Stepwise substitutions in a nanobody against a YhcH/YjgK/YiaL family protein

The target is a YhcH/YjgK/YiaL family protein, and the binder is a 113-residue nanobody, a single antibody domain that meets its target mainly through three loops, CDR1 to CDR3. The structures and the changes in binding described here were all computed by a prediction model, and none were measured in the lab. Residues are numbered sequentially along each chain, not by an antibody scheme.

Target sequence: MIFTNMNDEVQNKSLAKDIQFCIEYAKKNENKILSLVHGSYDVEYNDIKMNVGKYFTKEENEKFWESHKKYLDVQIMINGTERVAIGNIQNMNEKSFDFEKDLVILKGEKAFDIIMKKGDVLVLFPNDVHKPELNISENNDSENMRRIVTKVVFKIEINKINI

Starting binder sequence: DVQLVESGGGLVQPGGSLRLSCAASESISRINLMAWYRQGPGEQRELVAVIDNDGSTKYADSVKGRFTISRDNAKNMVYLLMSNLRPEDTAVYYCNRFDGRPWGQGTQVTVSS

Computed backbone of the complex, before any changes:
């Protein structure tokens, strides 16, 4: 798991070339991405897909623990703020696997939280257990706690990654 | 492009109710966030209400408790139920996907004393 920012040019130079491409693509195309509908887009590079998400943040009980087996995620916050809960795979019980979606559903305990702000980059490898798209505060005292987020997730097949 | 046609506007007295409708030319089930906006005379267009595919909603503070957004994906429809209308609710109302373009013609709501 790697946590960085699109503007950390020194740190980002040490990343795999395909991850660097995703970061630079998001930087160059920020205004285009803001105008895109929720959906999946071909970025015409190494079979990488860019999933554009536009959604409300949710309460923890509305989301599941998830991981992936075939693809890694390069998650980039374009607008808004969300919390991503992180779990340790060793403390998780796999409940299902959807091969077509490359989606593992798990149950287990939270290890820690990450706050993703505009420009933040979260790289999630296979077996990085996460619960994304959460309200910043765990306090459920107001429906105004929900935020509207635009986030992209680039999907890189782990067996095809260019280092 | 999804074409969106707003309807159901009109002239209404203060305290009255009105239901706006938004008909989409294509399936809206792929569009997670649908929204109503409004633009009053000489004002910028502002977000009024948003609804996702799961039925979660968010409202502007000025309309909270009075307006209800809903969607029917099977009919490709989005609705705005407006109650306890006030003169300051006078505007052209627009339906769109969140951050979407282009804009439709809108539907005029006039709340007059």
């Amino acid at each position: 798991m790697i946590f960085t920012n699109m503007n950390d040019e020194v740190q980002n130079k040490s990343l795999a070339k395909d991850i660097q491409f995703c970061i630079e693509y998001a930087k160059k195309n920020e205004n285009k991405i803001l105008s895109l509908v929720h959906g999946s887009y071909d970025v015409e590079y190494n079979d990488i897909k860019m999933n554009v998400g536009k959604y409300f943040t949710k309460e923890e009980n509305e989301k599941f623990w998830e991981s992936h087996k075939k693809y890694l995620d390069v998650q980039i916050m374009i607008n808004g703020t969300e919390r991503v809960a992180i779990g340790n795979i060793q403390n998780m019980n796999e409940k299902s696997f959807d091969f077509e979606k490359d989606l593992v559903i798990l149950k287990g305990e939270k290890a820690f939280d990450i706050i993703m702000k505009k420009g933040d980059v979260l790289v999630l490898f296979p077996n990085d257990v996460h619960k994304p798209e959460l309200n910043i505060s765990e306090n459920n005292d107001s429906e105004n706690m929900r935020r509207i987020v635009t986030k992209v997730v680039f999907k890189i097949e782990i067996n095809k990654i260019n280092i | 492009d999804v074409q969106l046609v707003e309807s159901g506007g009109g002239l209404v007295q203060p305290g009255g109710s009105l239901r706006l409708s938004c008909a989409a030319s294509e399936s809206i089930s792929r569009i997670n966030l649908m929204a109503w906006y409004r633009q009053g005379p000489g004002e910028q267009r502002e977000l009024v209400a948003v609804i996702d595919n799961d039925g979660s909603t968010k409202y502007a503070d000025s309309v909270k408790g009075r307006f209800t957004i809903s969607r029917d994906n099977a009919k490709n429809m989005v609705y705005l139920l407006m109650s306890n209308l006030r003169p300051e609710d006078t505007a052209v109302y627009y339906c769109n996907r969140f951050d979407g373009r282009p804009w439709g013609q809108g539907t005029q709501v006039t709340v007059s004393s």

The site on the target combined greasy and charged surface. Strand residues K54, Y55, F56 and I148 lay near the loop residues L36, V37, H38, K58 and R146, with L34, S35 and E62 contributed by helices. In the starting model, binder L33 (CDR1) sat against target K54, Y55 and F56, while binder V50, D52, S56 and K58 (CDR2) all met target F56. In CDR3, binder R97 lay against target V37 and binder F98 against target I148. Each step below was compared with the reference, meaning the best-ranked design so far.

Step 1. The substitution was D99->V, in CDR3. Basically, it was predicted to push binding upward, and it became the reference. D99 had only grazed target L34, S35, K54 and T150. V99 settled against target S35 and V37, and the backbone of neighboring F98 gained a hydrogen bond to target K54. A likely reason is that an apolar side chain suits V37 better than a charged carboxylate does.

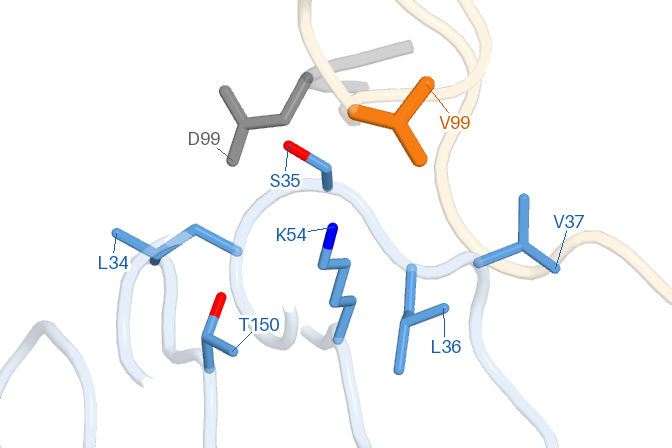
D99->V near target residues L34, S35, V37 and K54, with the old side chain in gray, the new one in orange and the target in blue. In every panel, a dashed line is a polar contact in that particular model; the discussion ignores those that don't recur across predictions.

Step 2. Two substitutions came together: I31->L in CDR1 and S56->Y in CDR2. Predicted affinity for the target was higher than the reference's, so both were carried forward. I31 had made no lasting contact, whereas L31 lay against target V37. S56 had touched only target F56. Y56 covered F56 and R146 and hydrogen-bonded to E62 and R146. Binder K58 lost its hydrogen bond to the backbone of R146 and its contact with I148. Tyrosine probably suits this mixed patch because it is both aromatic and polar, but the pair was not tested separately.

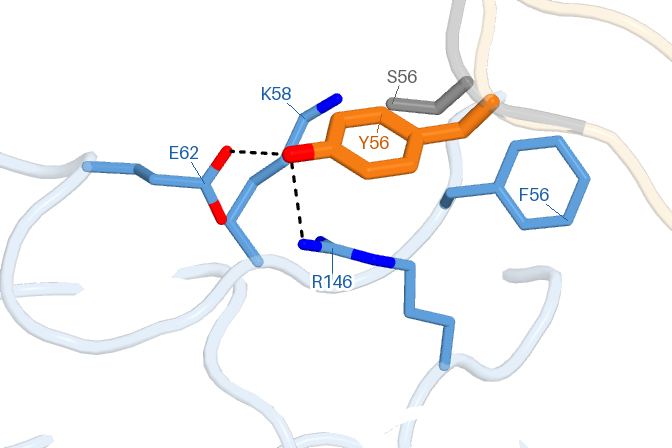
S56->Y beside target residues F56, E62 and R146.

Step 3. The substitution was G100->A, in CDR3. Relative to the reference, it made the binder a better predicted binder of the target, and A100 was kept. G100 had no lasting contact. A100 touched target L34 and formed a backbone-to-backbone hydrogen bond with it. Binder K58 regained its bond to the backbone of R146, and F98 now touched K54, although binder D52 lost a salt bridge with target K58 and V99 lost contact with L36. The added methyl group may have helped by offering a little apolar surface.

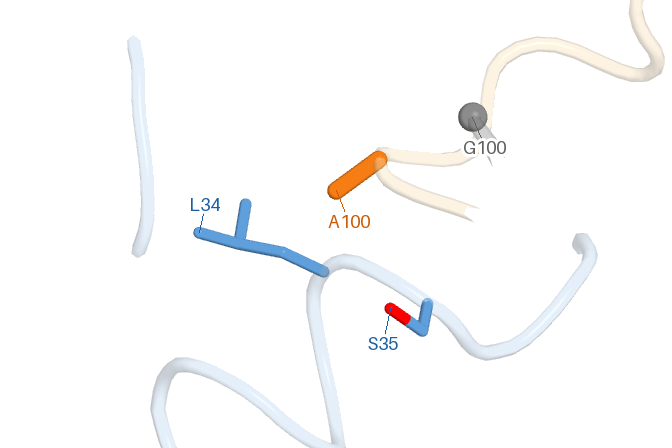
G100->A beside target residues L34 and S35.

Step 4. The substitution was V99->M, at the position changed in step 1. Basically, it was predicted to push binding sharply downward, so the reference kept V99. The valine had rested against target S35 and V37, but M99 only skimmed L34, S35 and K54. Contacts also disappeared between L31 and V37 and between F98 and K54, as did the hydrogen bond from binder K58 to R146. The return of the D52 salt bridge with target K58 did not make up for this. Methionine's extra length may have been hard to accommodate next to the CDR3 residues then present.

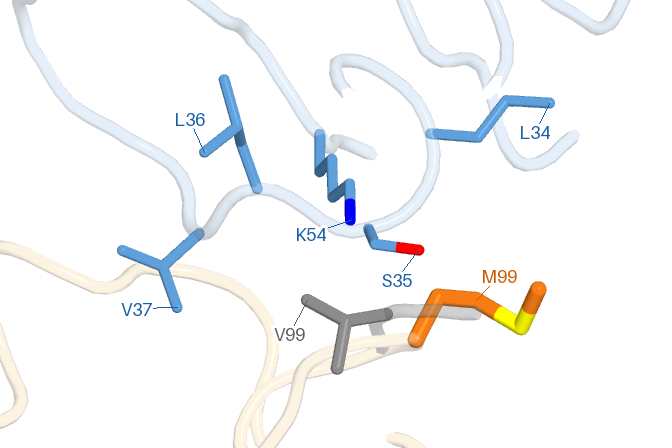
V99->M near target residues L34, S35, V37 and K54.

Step 5. The same V99->M came back, this time as R97->A + V99->M. Predicted affinity was higher than the reference's, and both substitutions were carried forward. R97 had lain against target V37. A97 and M99 each made only slight contact, but binder R101 now touched target S35 and shared a backbone-to-backbone hydrogen bond with it. Lost were the bond from binder K58 to R146, the contact between F98 and K54, and A100's backbone bond with L34. Since M99 had fared badly beside R97, the smaller alanine may have made room for it. R97->A was never tried alone.

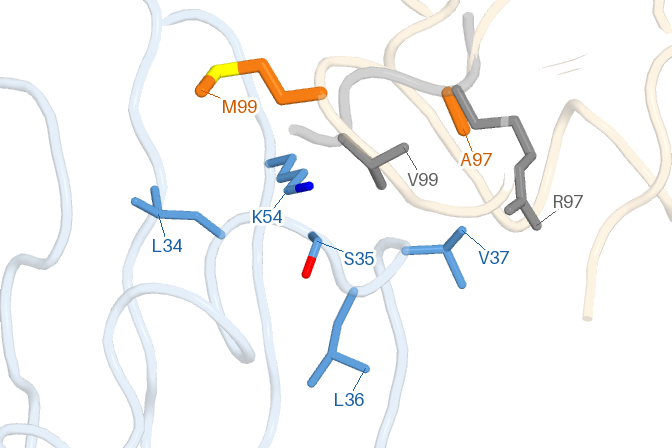
R97->A + V99->M near target residues S35, V37 and K54.

Step 6. The substitution was L33->Y, in the middle of CDR1. Relative to the reference, it made the binder a far poorer predicted binder of the target, and L33 stayed. The leucine had been in contact with target K54, Y55 and F56. For Y33 the model gave no trustworthy placement, so its contacts cannot be read. Tyrosine's larger, more polar side chain may simply not suit the space leucine filled.

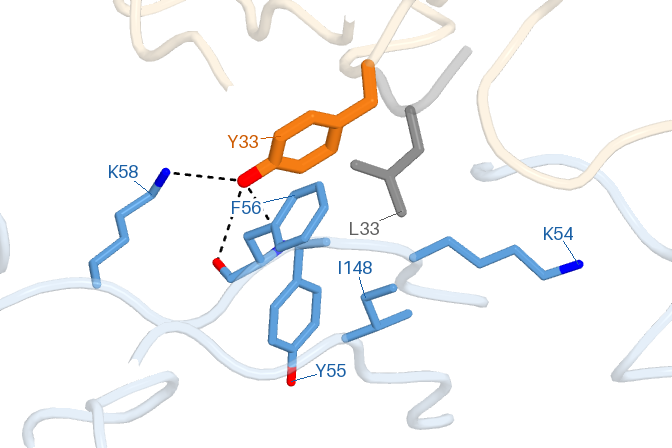
L33->Y near target residues K54, Y55, F56 and I148.

Step 7. The substitution was A100->G, which undid step 3 in the newer setting. Basically, it was predicted to push binding nowhere, and the reference kept A100. That alanine had come to rest against target V37, while G100 only brushed S35, L36, V37 and K54. A97 moved into contact with V37, which may have offset the missing methyl group.

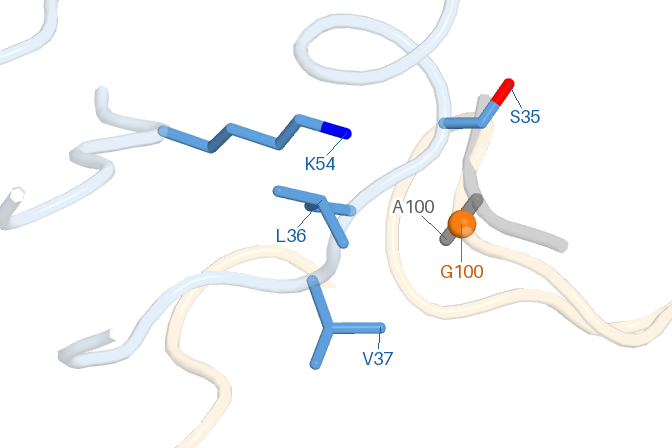
A100->G near target residues S35, L36, V37 and K54.

Step 8. The substitution was L33->F. Predicted affinity was far lower than the reference's, so L33 was retained. F33 kept leucine's contacts with target K54, Y55 and F56 and added one with I148, so the contacts do not explain the drop. One possibility is that the bulkier ring fits at a cost the contacts do not show.

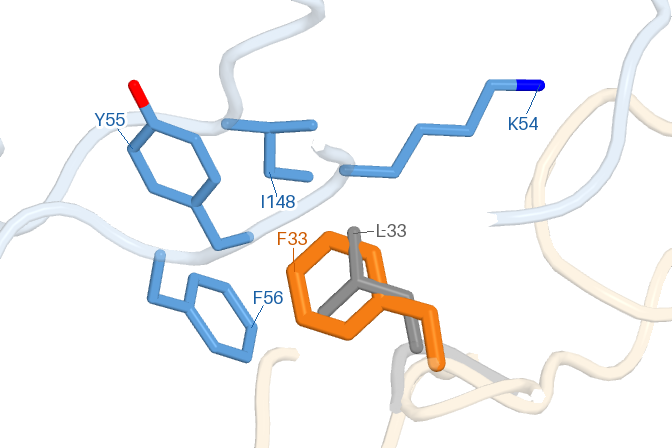
L33->F near target residues K54, Y55, F56 and I148.

Step 9. The substitution was F98->L, in CDR3. Relative to the reference, it made an equivalent predicted binder of the target, and F98 stayed. Both side chains lay against target I148, and L98 also reached K54. The hydrogen bond to K54 survived, as expected for one made by the binder's backbone. V50 gained contact with I148, and binder K58 bonded again to the backbone of R146. Apolar character seems to matter more here than an aromatic ring.

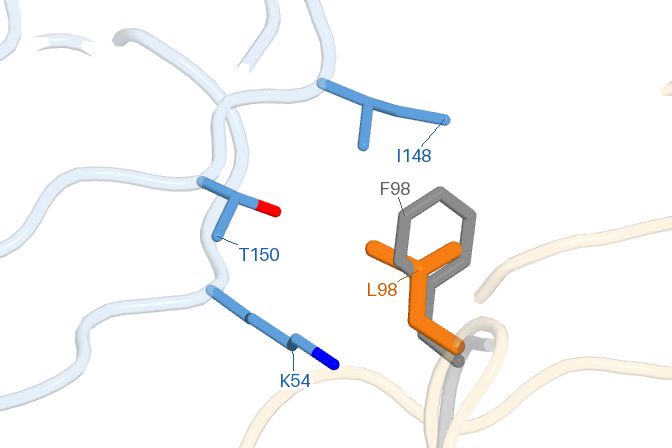
F98->L beside target residues K54 and I148.

Step 10. Two substitutions came together: L33->V in CDR1 and A100->I in CDR3. Basically, the pair was predicted to push binding sharply downward, and the reference was unchanged. L33 had contacted target K54, Y55 and F56, and A100 had contacted V37. Neither V33 nor I100 was placed reliably. One side chain shrank while the other grew, so a poor fit at either position could be to blame, and the test cannot say which.

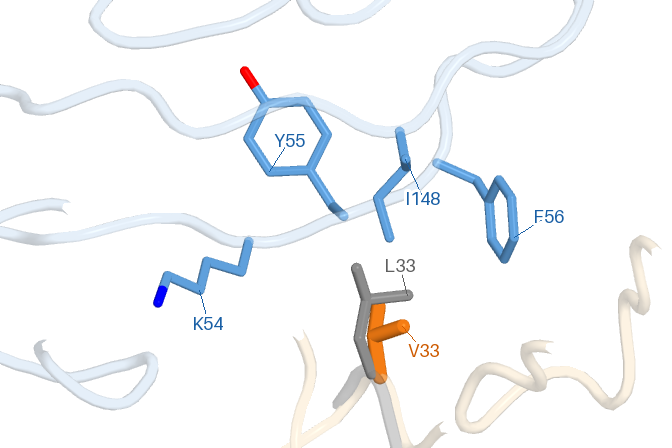
L33->V near target residues K54, Y55, F56 and I148.

Step 11. The substitutions were L31->I, a return to the starting residue, and A100->G. Predicted affinity was lower than the reference's, and neither was kept. L31 had lain against target V37, but I31 only grazed H38. G100 made no lasting contact, and R101 lost both its backbone bond and its contact with S35. V2 and M99 moved onto V37, and M99 also met S35. Because A100->G alone had changed little, the loss probably came from I31 or from the combination. Isoleucine is as greasy as leucine, so its branched shape may be the difference.

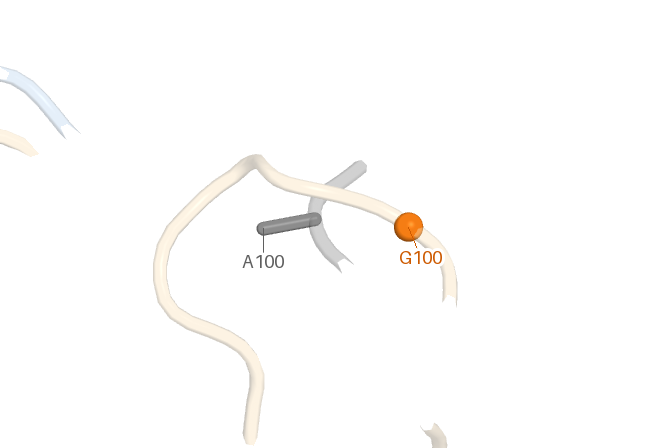
A100->G in the new pose, where no target residue lies close enough to be drawn.

Step 12. The substitutions were L33->M in CDR1 and D52->N in CDR2. Relative to the reference, they made a far poorer predicted binder of the target, and the reference stood. M33 kept the contacts with target K54, Y55 and F56 and added I148, while N52 still touched F56. The contacts therefore leave the drop unexplained. Asparagine does remove a negative charge near target K58, which may have contributed, but the two changes were not separated.

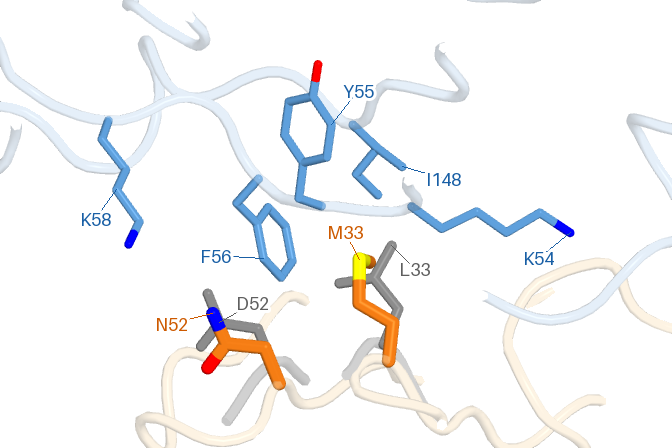
L33->M + D52->N near target residues K54, Y55, F56, K58 and I148.

Step 13. The substitutions were D54->S in CDR2 and R101->W in CDR3. Basically, the pair was predicted to push binding downward, and neither was kept. D54 had formed a salt bridge with target K58, and S54 made no lasting contact. W101 kept the backbone-to-backbone bond with target S35 but lost the side-chain contact there, while F98 gained contact with K54. Losing the acid's attraction to a lysine may have hurt, though the tryptophan could share the blame.

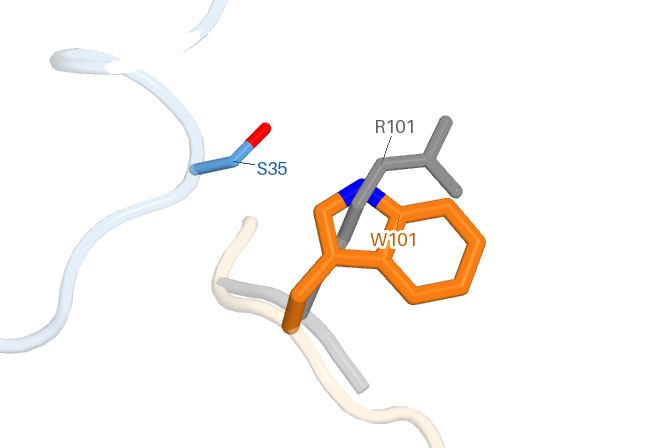
R101->W beside target residue S35.

Step 14. The substitution was Y56->H, in CDR2. Predicted affinity was similar to the reference's, and Y56 stayed. H56 still lay against target F56 and R146 and kept a hydrogen bond to R146, but not the one to E62. The contact between N32 and H38 and the salt bridge between D54 and target K58 also disappeared. Histidine, like tyrosine, is aromatic and can hydrogen-bond, which may be why little changed.

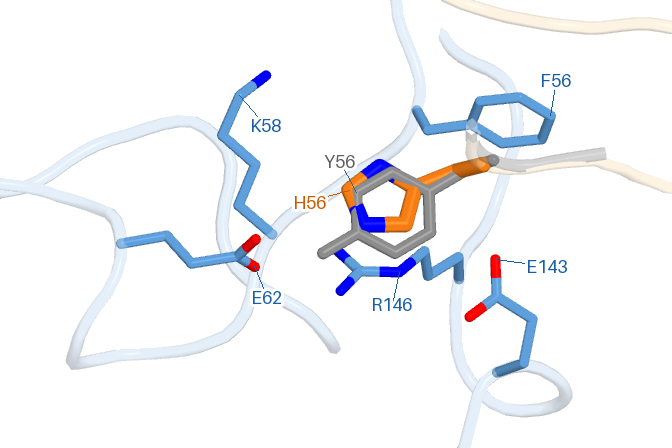
Y56->H near target residues F56, E62 and R146.

Step 15. The substitution was V50->G, in CDR2. Relative to the reference, it made a poorer predicted binder of the target, and V50 stayed. The valine had lain against target F56, which G50 barely reached. A renewed bond from binder K58 to the backbone of R146 and a contact between F98 and K54 did not compensate. The likely reason is the loss of apolar side-chain surface facing an aromatic residue.

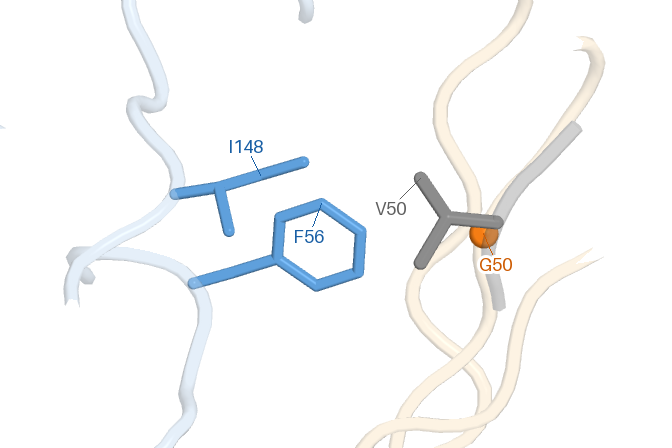
V50->G beside target residues F56 and I148.

The best-ranked design overall was therefore the one reached in step 5, carrying I31->L, S56->Y, R97->A, V99->M and G100->A. It was predicted to bind far better than the starting design.

Final binder sequence: DVQLVESGGGLVQPGGSLRLSCAASESISRLNLMAWYRQGPGEQRELVAVIDNDGYTKYADSVKGRFTISRDNAKNMVYLLMSNLRPEDTAVYYCNAFMARPWGQGTQVTVSS

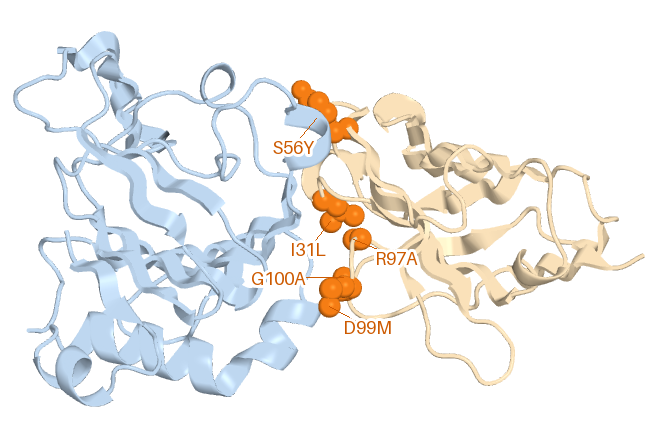
The whole final complex, with the target in pale blue, the binder in pale orange and the side chains that differ from the start as orange spheres.

What this target wants from a binder, as far as the predictions go, is a greasy core with polar and charged groups around it. At the center, position 33 favored leucine against K54, Y55 and F56. Tyrosine and phenylalanine each did far worse alone, and valine and methionine did so in pairs. Position 50 favored an apolar side chain over F56, and glycine should be avoided. Position 98 accepted phenylalanine or leucine near I148. Leucine appeared to suit position 31, facing V37, better than isoleucine, although both comparisons involved a second change.

Around that core, position 56 favored an aromatic side chain that can also hydrogen-bond near F56 and R146, either tyrosine or histidine. Acids at 52 and 54 sit sensibly near target K58. Their value is less certain, since each was replaced only alongside another change and the D54 salt bridge vanished in step 14 at little cost.

In CDR3, positions 97 and 99 should be chosen together: valine at 99 worked beside arginine, while methionine did well only once 97 was alanine. Position 100 is best kept small, with alanine or glycine, because isoleucine appeared only in a pair that failed badly. Arginine at 101, next to S35, is a reasonable residue to keep, though its replacement was never tested alone.